Mutating a minibinder against a bacterial glycosyltransferase

The target is a bacterial glycosyltransferase family 2 protein.

Target sequence: MLNPKISIIIPVYNVEKYISQCLDSAINQSLKDIEIIIVDDCGSDNSMDIAYEYAKNDNRIKIIKNSQNMGLFLTRCEGIKSATGEYILNLDSDDFLDLRACEIAYNAIKDGGGGMI

Starting binder sequence: MKPKEVIMLLKDGAVLVVTMEEPEIDEEEKRKAAEETVRFVDKIYGGKLTEEEKEKIRRYLLENGLFIRDYRVIR

Structure prediction before any mutation:
Amino acid sequence: MLNPKISIIIPVYNVEKYISQCLDSAINQSLKDIEIIIVDDCGSDNSMDIAYEYAKNDNRIKIIKNSQNMGLFLTRCEGIKSATGEYILNLDSDDFLDLRACEIAYNAIKDGGGGMI
Amino acid sequence: MKPKEVIMLLKDGAVLVVTMEEPEIDEEEKRKAAEETVRFVDKIYGGKLTEEEKEKIRRYLLENGLFIRDYRVIR
């Protein structure tokens, strides 16, 4: 019904060692009104098997797939195109977010830019 | 396509907000806007994009109408 406050874009390419920590940080955000868009860039490891398991257990997760390997920036752009959130946050699949990152960023933007740090 | 508000969390705790949209302008001006967007992206990548990578990005932006309109930093 309403758009999510933040769409988190997670491009995925051969990150099986890192993706669980990344996805844990996204699903456990203190800001709950989010969508999580995982973009499969056609890797060859177990990354997407892991991602699909997370999606089974969290209905905020959407998986889209590139038709071929496009590279990091263009994979992010595919996620941006699909996103419905008021704001779109890129999260690299080999990285993770602080638990309050989305909440703090959203509030800072809504306060007109004065509240971060 | 509606404007997209893309955020980046900077190391100093600031929030960079980038507005992306397809402007209502002619094709020559769109090509120039795509060039500006590619330069911005290259800057984010530390100036490390090859000319081949820049061309792929340029084509994608023109085909999909994703151009940087402006940005602002929230501290």

All structures and effects on binding described here are computational predictions, not measurements.

What does E5S+D12V do to the starting design, our first baseline? It is predicted to weaken binding greatly. In the baseline, binder Glu5 rests against target Tyr87 and pairs its backbone with target Ile88, while binder Asp12 sits in a loop without lasting target contact. The mutant cannot be placed reliably on the target. Serine may cover the tyrosine poorly, or valine may disturb the loop, but the two effects cannot be separated.

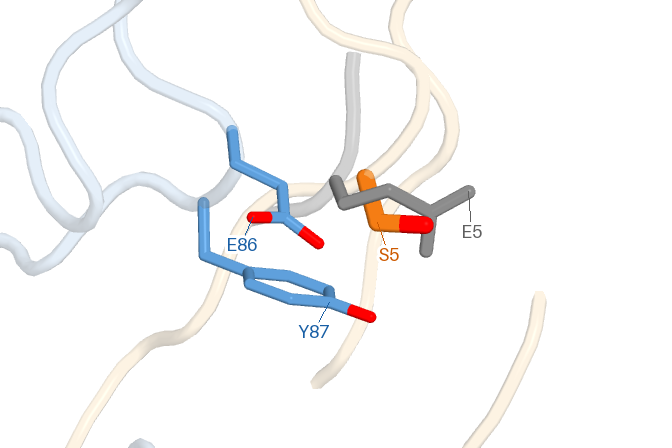
E5S beside target Glu86 and Tyr87, with the old side chain in gray, the new one in orange and target residues in blue. In every panel, a dashed line is a polar contact in that particular model; the text follows the consensus of the predictions, so the two can differ.

How does Y60M+R72N fare? It is a far poorer predicted binder, with no dependable bound structure. Tyr60, on the binder's second helix, normally lies against target Met70, Leu74, Cys77 and Glu78 and hydrogen bonds to that glutamate. Methionine offers neither the ring nor the hydroxyl. Since binder Arg72 only grazes target Ile109, losing the tyrosine is the likelier cause.

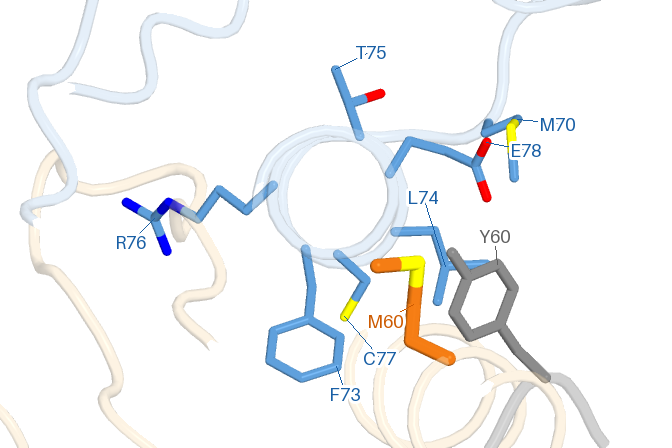
Y60M laid onto the baseline pose, near target Met70, Leu74, Cys77 and Glu78.

What happens with V41K+Y45K+N64R+R75W? This mutant underperforms badly in silico, so the starting design stays. Binder Val41 and Tyr45 both cover target Phe73, with Tyr45 also hydrogen bonding to target Arg76. Binder Asn64 bonds to target Lys81, and binder Arg75 brushes the target's tail. No reliable complex emerges for the mutant. Two lysines plausibly suit the oily phenylalanine poorly, and the new positive charges may repel target Arg76 and Lys81.

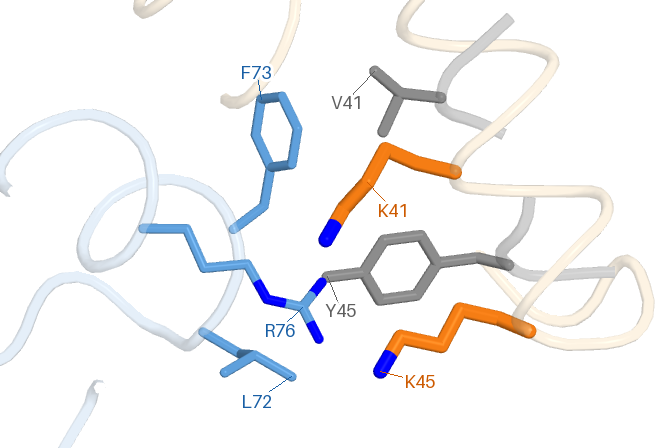
Y45K and V41K laid onto the baseline pose, near target Leu72, Phe73 and Arg76.

And K4R+E5I+L9Y+R72Y? The combination is predicted to strengthen binding and becomes the baseline. On the binder's first strand, Leu9 reached only target Leu89, whereas Tyr9 also meets target Ala101 and Ala105 and hydrogen bonds to the Ala101 backbone. Binder Ile5 keeps the contacts of glutamate, with a branched side chain well suited to a strand. Binder Arg4 still lies against target Ile80 and Ile88, and binder Tyr72 stays peripheral.

Elsewhere, binder Ile7 gains a backbone hydrogen bond with target Asn90, while binder Val15 loses target Ala105 and Ile109. The reach of Tyr9 and the longer strand pairing could explain the gain, though no single mutation can be credited.

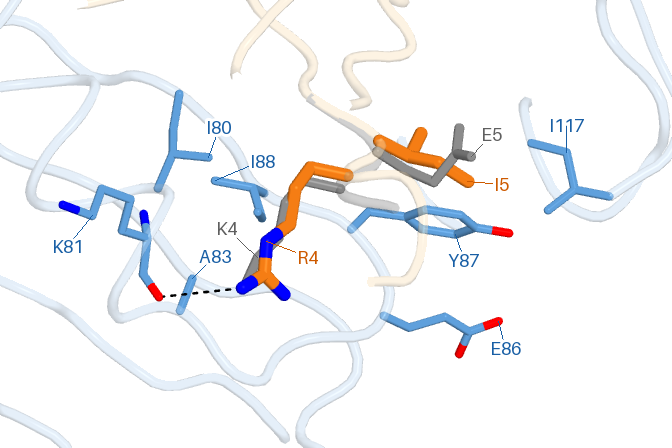
K4R and E5I near target Ile80, Lys81, Ala83, Tyr87 and Ile88.

What comes of L66M+I74L? The pair is computed to be favorable and is carried forward. In a binder loop, Leu66 touched only target Cys77 in the baseline, while the longer, flexible Met66 spans target Cys77, Ile80 and Lys81. On the binder's third strand, Leu74 keeps target Ala108 and Ile109 but loses Gly113. Binder Val6 also picks up target Ile88. Fuller coverage of the target helix by methionine is a reasonable explanation.

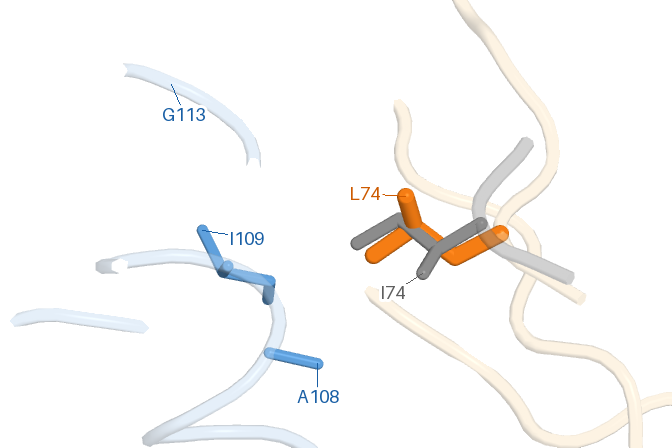
I74L beside target Ala108, Ile109 and Gly113.

What is the effect of I5E+Y9L? The mutant is expected to be a weaker binder, and the baseline stands. Both positions return to their starting residues. Binder Glu5 makes the same contacts as isoleucine, but binder Leu9 retains only target Leu89, giving up Ala101, Ala105 and the hydrogen bond. At least one of Ile5 and Tyr9 therefore contributes, and the contacts point toward the tyrosine.

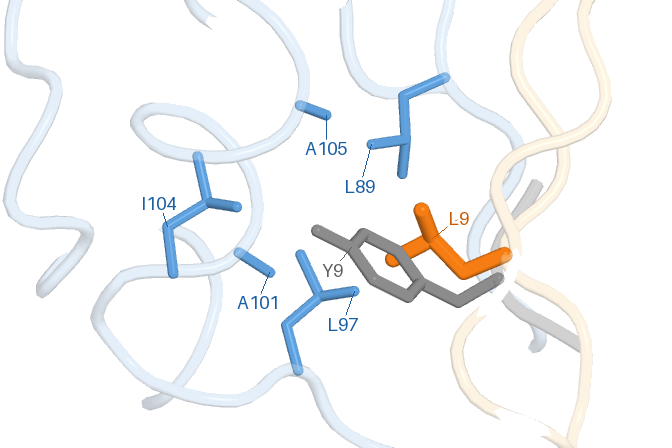
Y9L among target Leu89, Leu97, Ala101, Ile104 and Ala105.

How does Y60W+L74I compare with the baseline? It underperforms in silico and is dropped. Binder Trp60 still touches target Leu74 and Cys77 and hydrogen bonds to Glu78, but it no longer nestles against Met70 or Glu78. Binder Ile74 loses target Ile109, and binder Met66 loses target Cys77. The bulkier ring may fit this helix less closely than tyrosine, although the second mutation could share the blame.

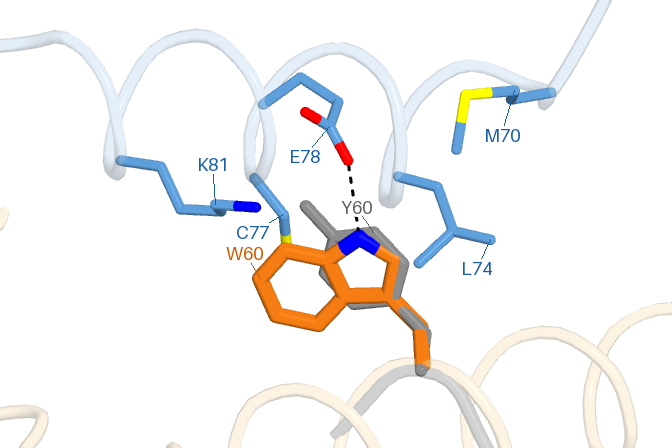
Y60W near target Met70, Leu74, Cys77, Glu78 and Lys81.

What about Y9F+L74I? It is a poorer predicted binder, so neither mutation is kept. Binder Phe9 touches target Leu89, Leu97 and Ala101, but it loses Ala105 and has no hydroxyl for bonding to the Ala101 backbone. Binder Ile74 only skims target Ala108 and Ile109. The result is consistent with a useful tyrosine hydroxyl, though looser contact at binder position 74 may also count.

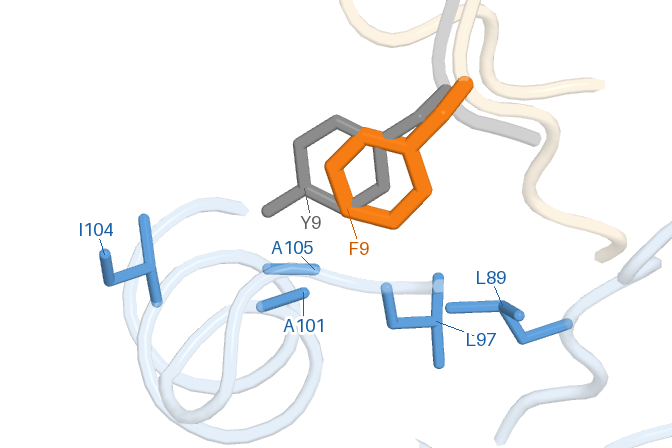
Y9F among target Leu89, Leu97, Ala101 and Ala105.

Where does P3R+M8N lead? It outperforms the baseline in silico and replaces it. Binder Met8 made only glancing contact with target Asn90, whereas Asn8 hydrogen bonds to it, adding a polar link beside the paired strands. Binder position 3 has no lasting target contact as either proline or arginine. Binder Ile7 gains target Ala105, while binder Leu74 slips away from target Ala108. The new hydrogen bond is the most visible explanation, but an indirect effect of Arg3 remains possible.

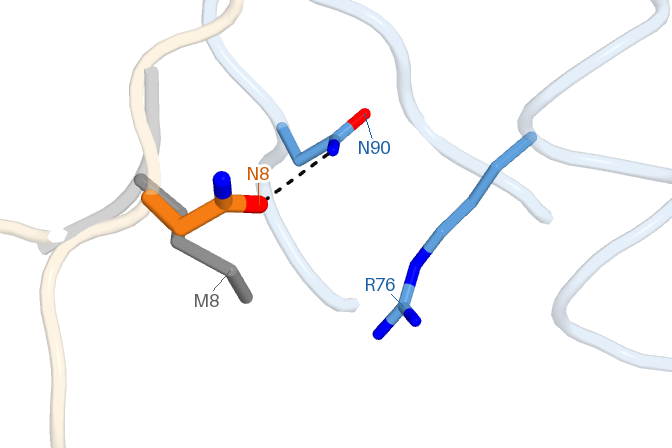
M8N near target Arg76 and Asn90.

What does V18Q+V73I do? It is computed to be unfavorable and is discarded. These positions lie on the binder's second and third strands, and neither holds on to the target before or after mutation. The contacts do not explain the result.

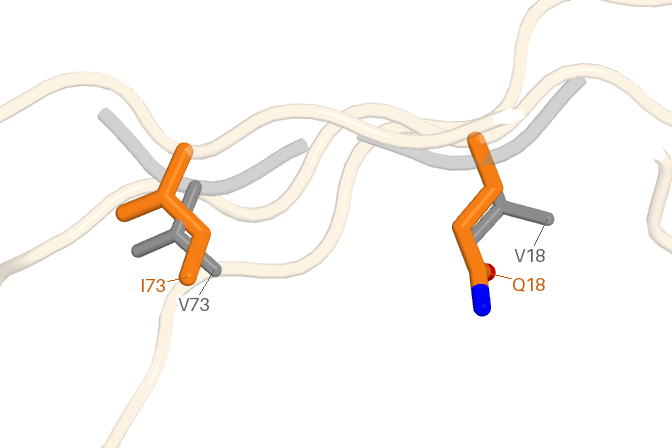
V73I and V18Q, with no target residue close enough to be drawn.

How does K56R+L74I turn out? Predicted binding is about the same, and the baseline is retained. Lys56 on the binder's second helix leans on target Leu74, while Arg56 only brushes that residue and target Met70. The binder's own Leu74 now lacks steady contact, and isoleucine there just reaches target Ala108 and Ile109. Binder Tyr72 gains target Gly114, without evident net benefit.

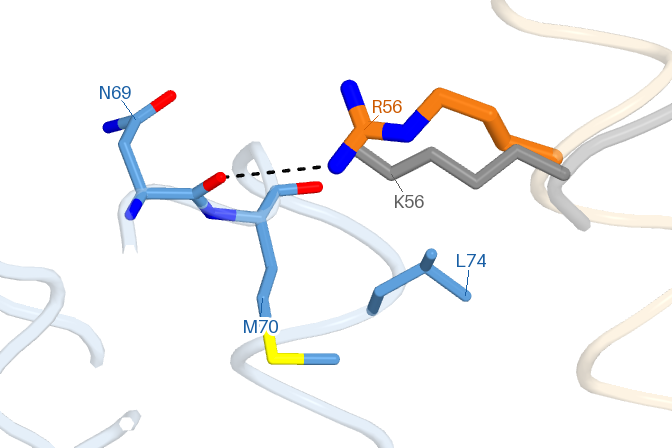
K56R near target Asn69, Met70 and Leu74.

What if the pair is K32R+K56R? The mutant performs about as well as the baseline in silico and is not adopted. Position 32 on the binder's first helix does not engage the target with either side chain, and binder Arg56 again only grazes target Leu74. Both swaps preserve positive charge, which may be why they are tolerated.

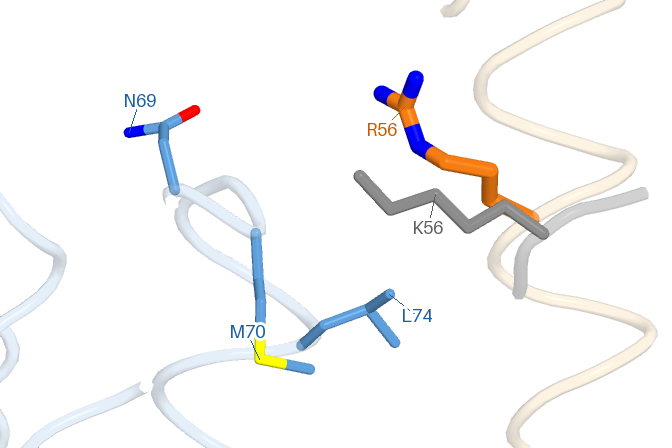
K56R alongside target Asn69, Met70 and Leu74.

And G46K+L74I? It is computed to be roughly neutral, leaving the baseline in place. Binder loop position 46 has no lasting target contact as glycine or lysine, and binder Ile74 scarcely meets target Ile109. With L74I appearing in two neutral mutants, the choice between these isomers seems to matter little on this baseline.

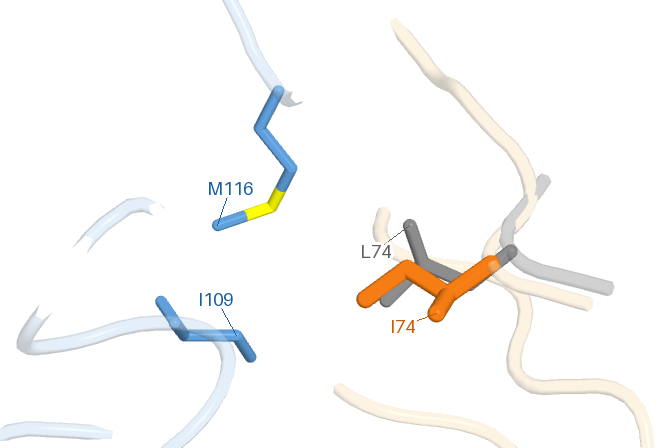
L74I near target Ile109 and Met116.

What follows from I5F+Y60H? The mutant is expected to be a much weaker binder and is set aside. Its placement is too uncertain to assign contacts. Phenylalanine changes the shape offered to target Tyr87, while histidine is smaller and more polar than tyrosine and may fail to span target Met70, Leu74, Cys77 and Glu78. Every mutant replacing binder Tyr60 has lost ground, which suggests a specific fit, although each carries a second mutation.

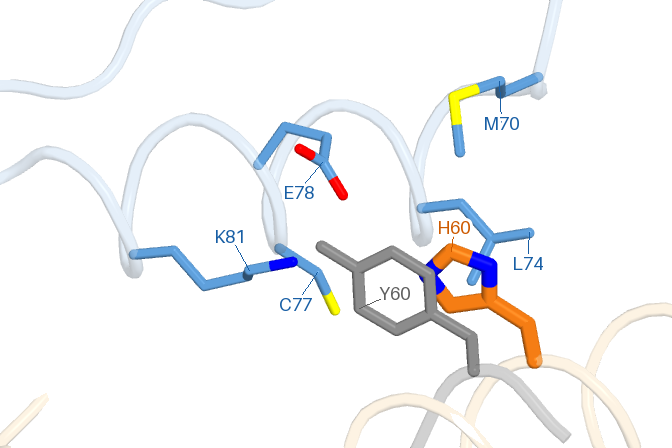
Y60H near target Met70, Leu74, Cys77 and Glu78.

How does V6L+Y9K+K56R+I57Y perform? It is predicted to weaken binding sharply and is not kept. Binder Lys9 forms a salt bridge with target Asp95 but abandons target Leu89, Ala101 and Ala105. Binder Leu6 and Arg56 keep their predecessors' partners. Binder Tyr57 stays on target Phe73 and trades target Leu74 for Cys77, while binder Tyr45 loses target Leu72 and its bond to the Phe73 backbone. The salt bridge probably cannot repay the lost aromatic packing, and extra bulk at position 57 may add to the cost.

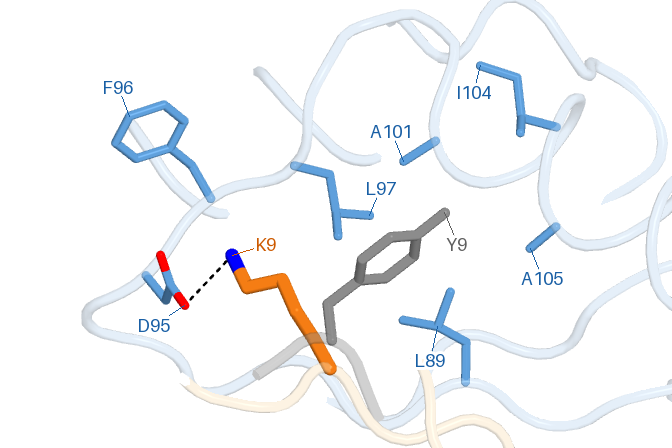
Y9K near target Leu89, Asp95, Ala101 and Ala105.

What is the result of G47K+K56R? Predicted binding is essentially unchanged, and so the baseline remains. Binder loop position 47 makes no steady target contact in either form. Binder Arg56 here rests on target Leu74 as lysine does, and binder Arg4 gains target Ala83. Added charge in this loop again appears to make little difference.

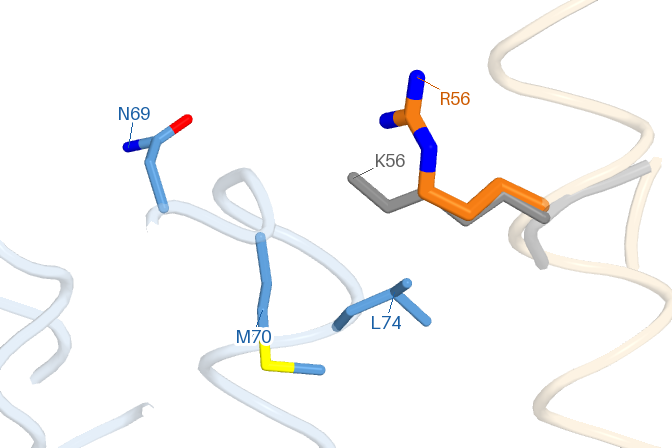
K56R beside target Asn69, Met70 and Leu74.

What happens with I7Y+N64W? It underperforms in silico and is dropped. Binder Tyr7 preserves the backbone pairing and side-chain partners of isoleucine, but binder Tyr9 loses target Ala105 and binder Val17 loses target Ile109, suggesting that the ring crowds its neighbors. Binder Trp64 spreads over target Cys77, Ile80 and Lys81 but gives up the hydrogen bond from Asn64 to that lysine. Either change could be responsible.

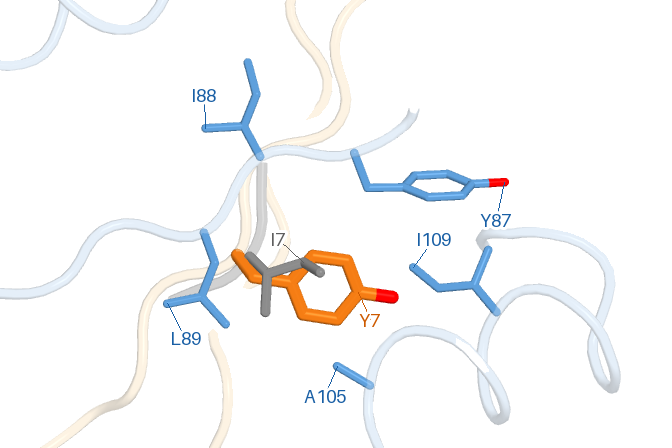
I7Y near target Tyr87, Ile88, Leu89, Ala105 and Ile109.

The best design overall carries P3R+K4R+E5I+M8N+L9Y+L66M+R72Y+I74L. It is a far better predicted binder than the start, and its interface is modelled with confidence.

Final binder sequence: MKRRIVINYLKDGAVLVVTMEEPEIDEEEKRKAAEETVRFVDKIYGGKLTEEEKEKIRRYLLENGMFIRDYYVLR

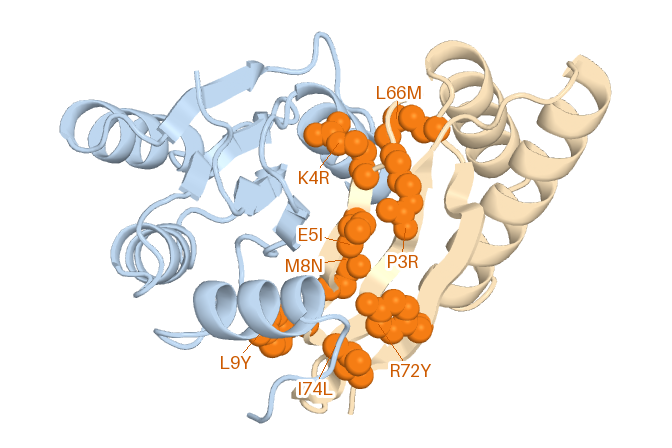
The whole final complex, with the target in pale blue, the binder in pale orange and side chains that differ from the start as orange spheres.

The predictions favor a binder whose first strand pairs with the target backbone at Ile88 and Asn90. Along this binder strand, the branched hydrophobic residues Ile5, Val6 and Ile7 cover target Ile80, Tyr87, Ile88, Leu89, Ala105 and Ile109. Binder Arg4 hydrogen bonds to the target backbone at Ile80 and Ala83, and a small amide at binder position 8 suits target Asn90. At binder position 9, tyrosine is favored, apparently because it combines a ring for the hydrophobic patch with a hydroxyl for the backbone of target Ala101.

They also favor close coverage of the target helix from Leu72 to Lys81. Binder Val41, Tyr45, Ile57 and Leu61 supply hydrophobic surfaces around target Phe73, and binder Tyr60 lies along the helix and bonds to target Glu78. Polar Asn64 and flexible Met66 of the binder meet target Lys81.

Because mutations always came in groups, these preferences are inferences. The predictions argue against lysines facing target Phe73 or the patch around target Leu89, against replacing binder Tyr9 or Tyr60, and against larger rings at binder positions 7, 57 and 64. Basic substitutions at binder positions 32, 46, 47 and 56 appear tolerated but bring no predicted gain.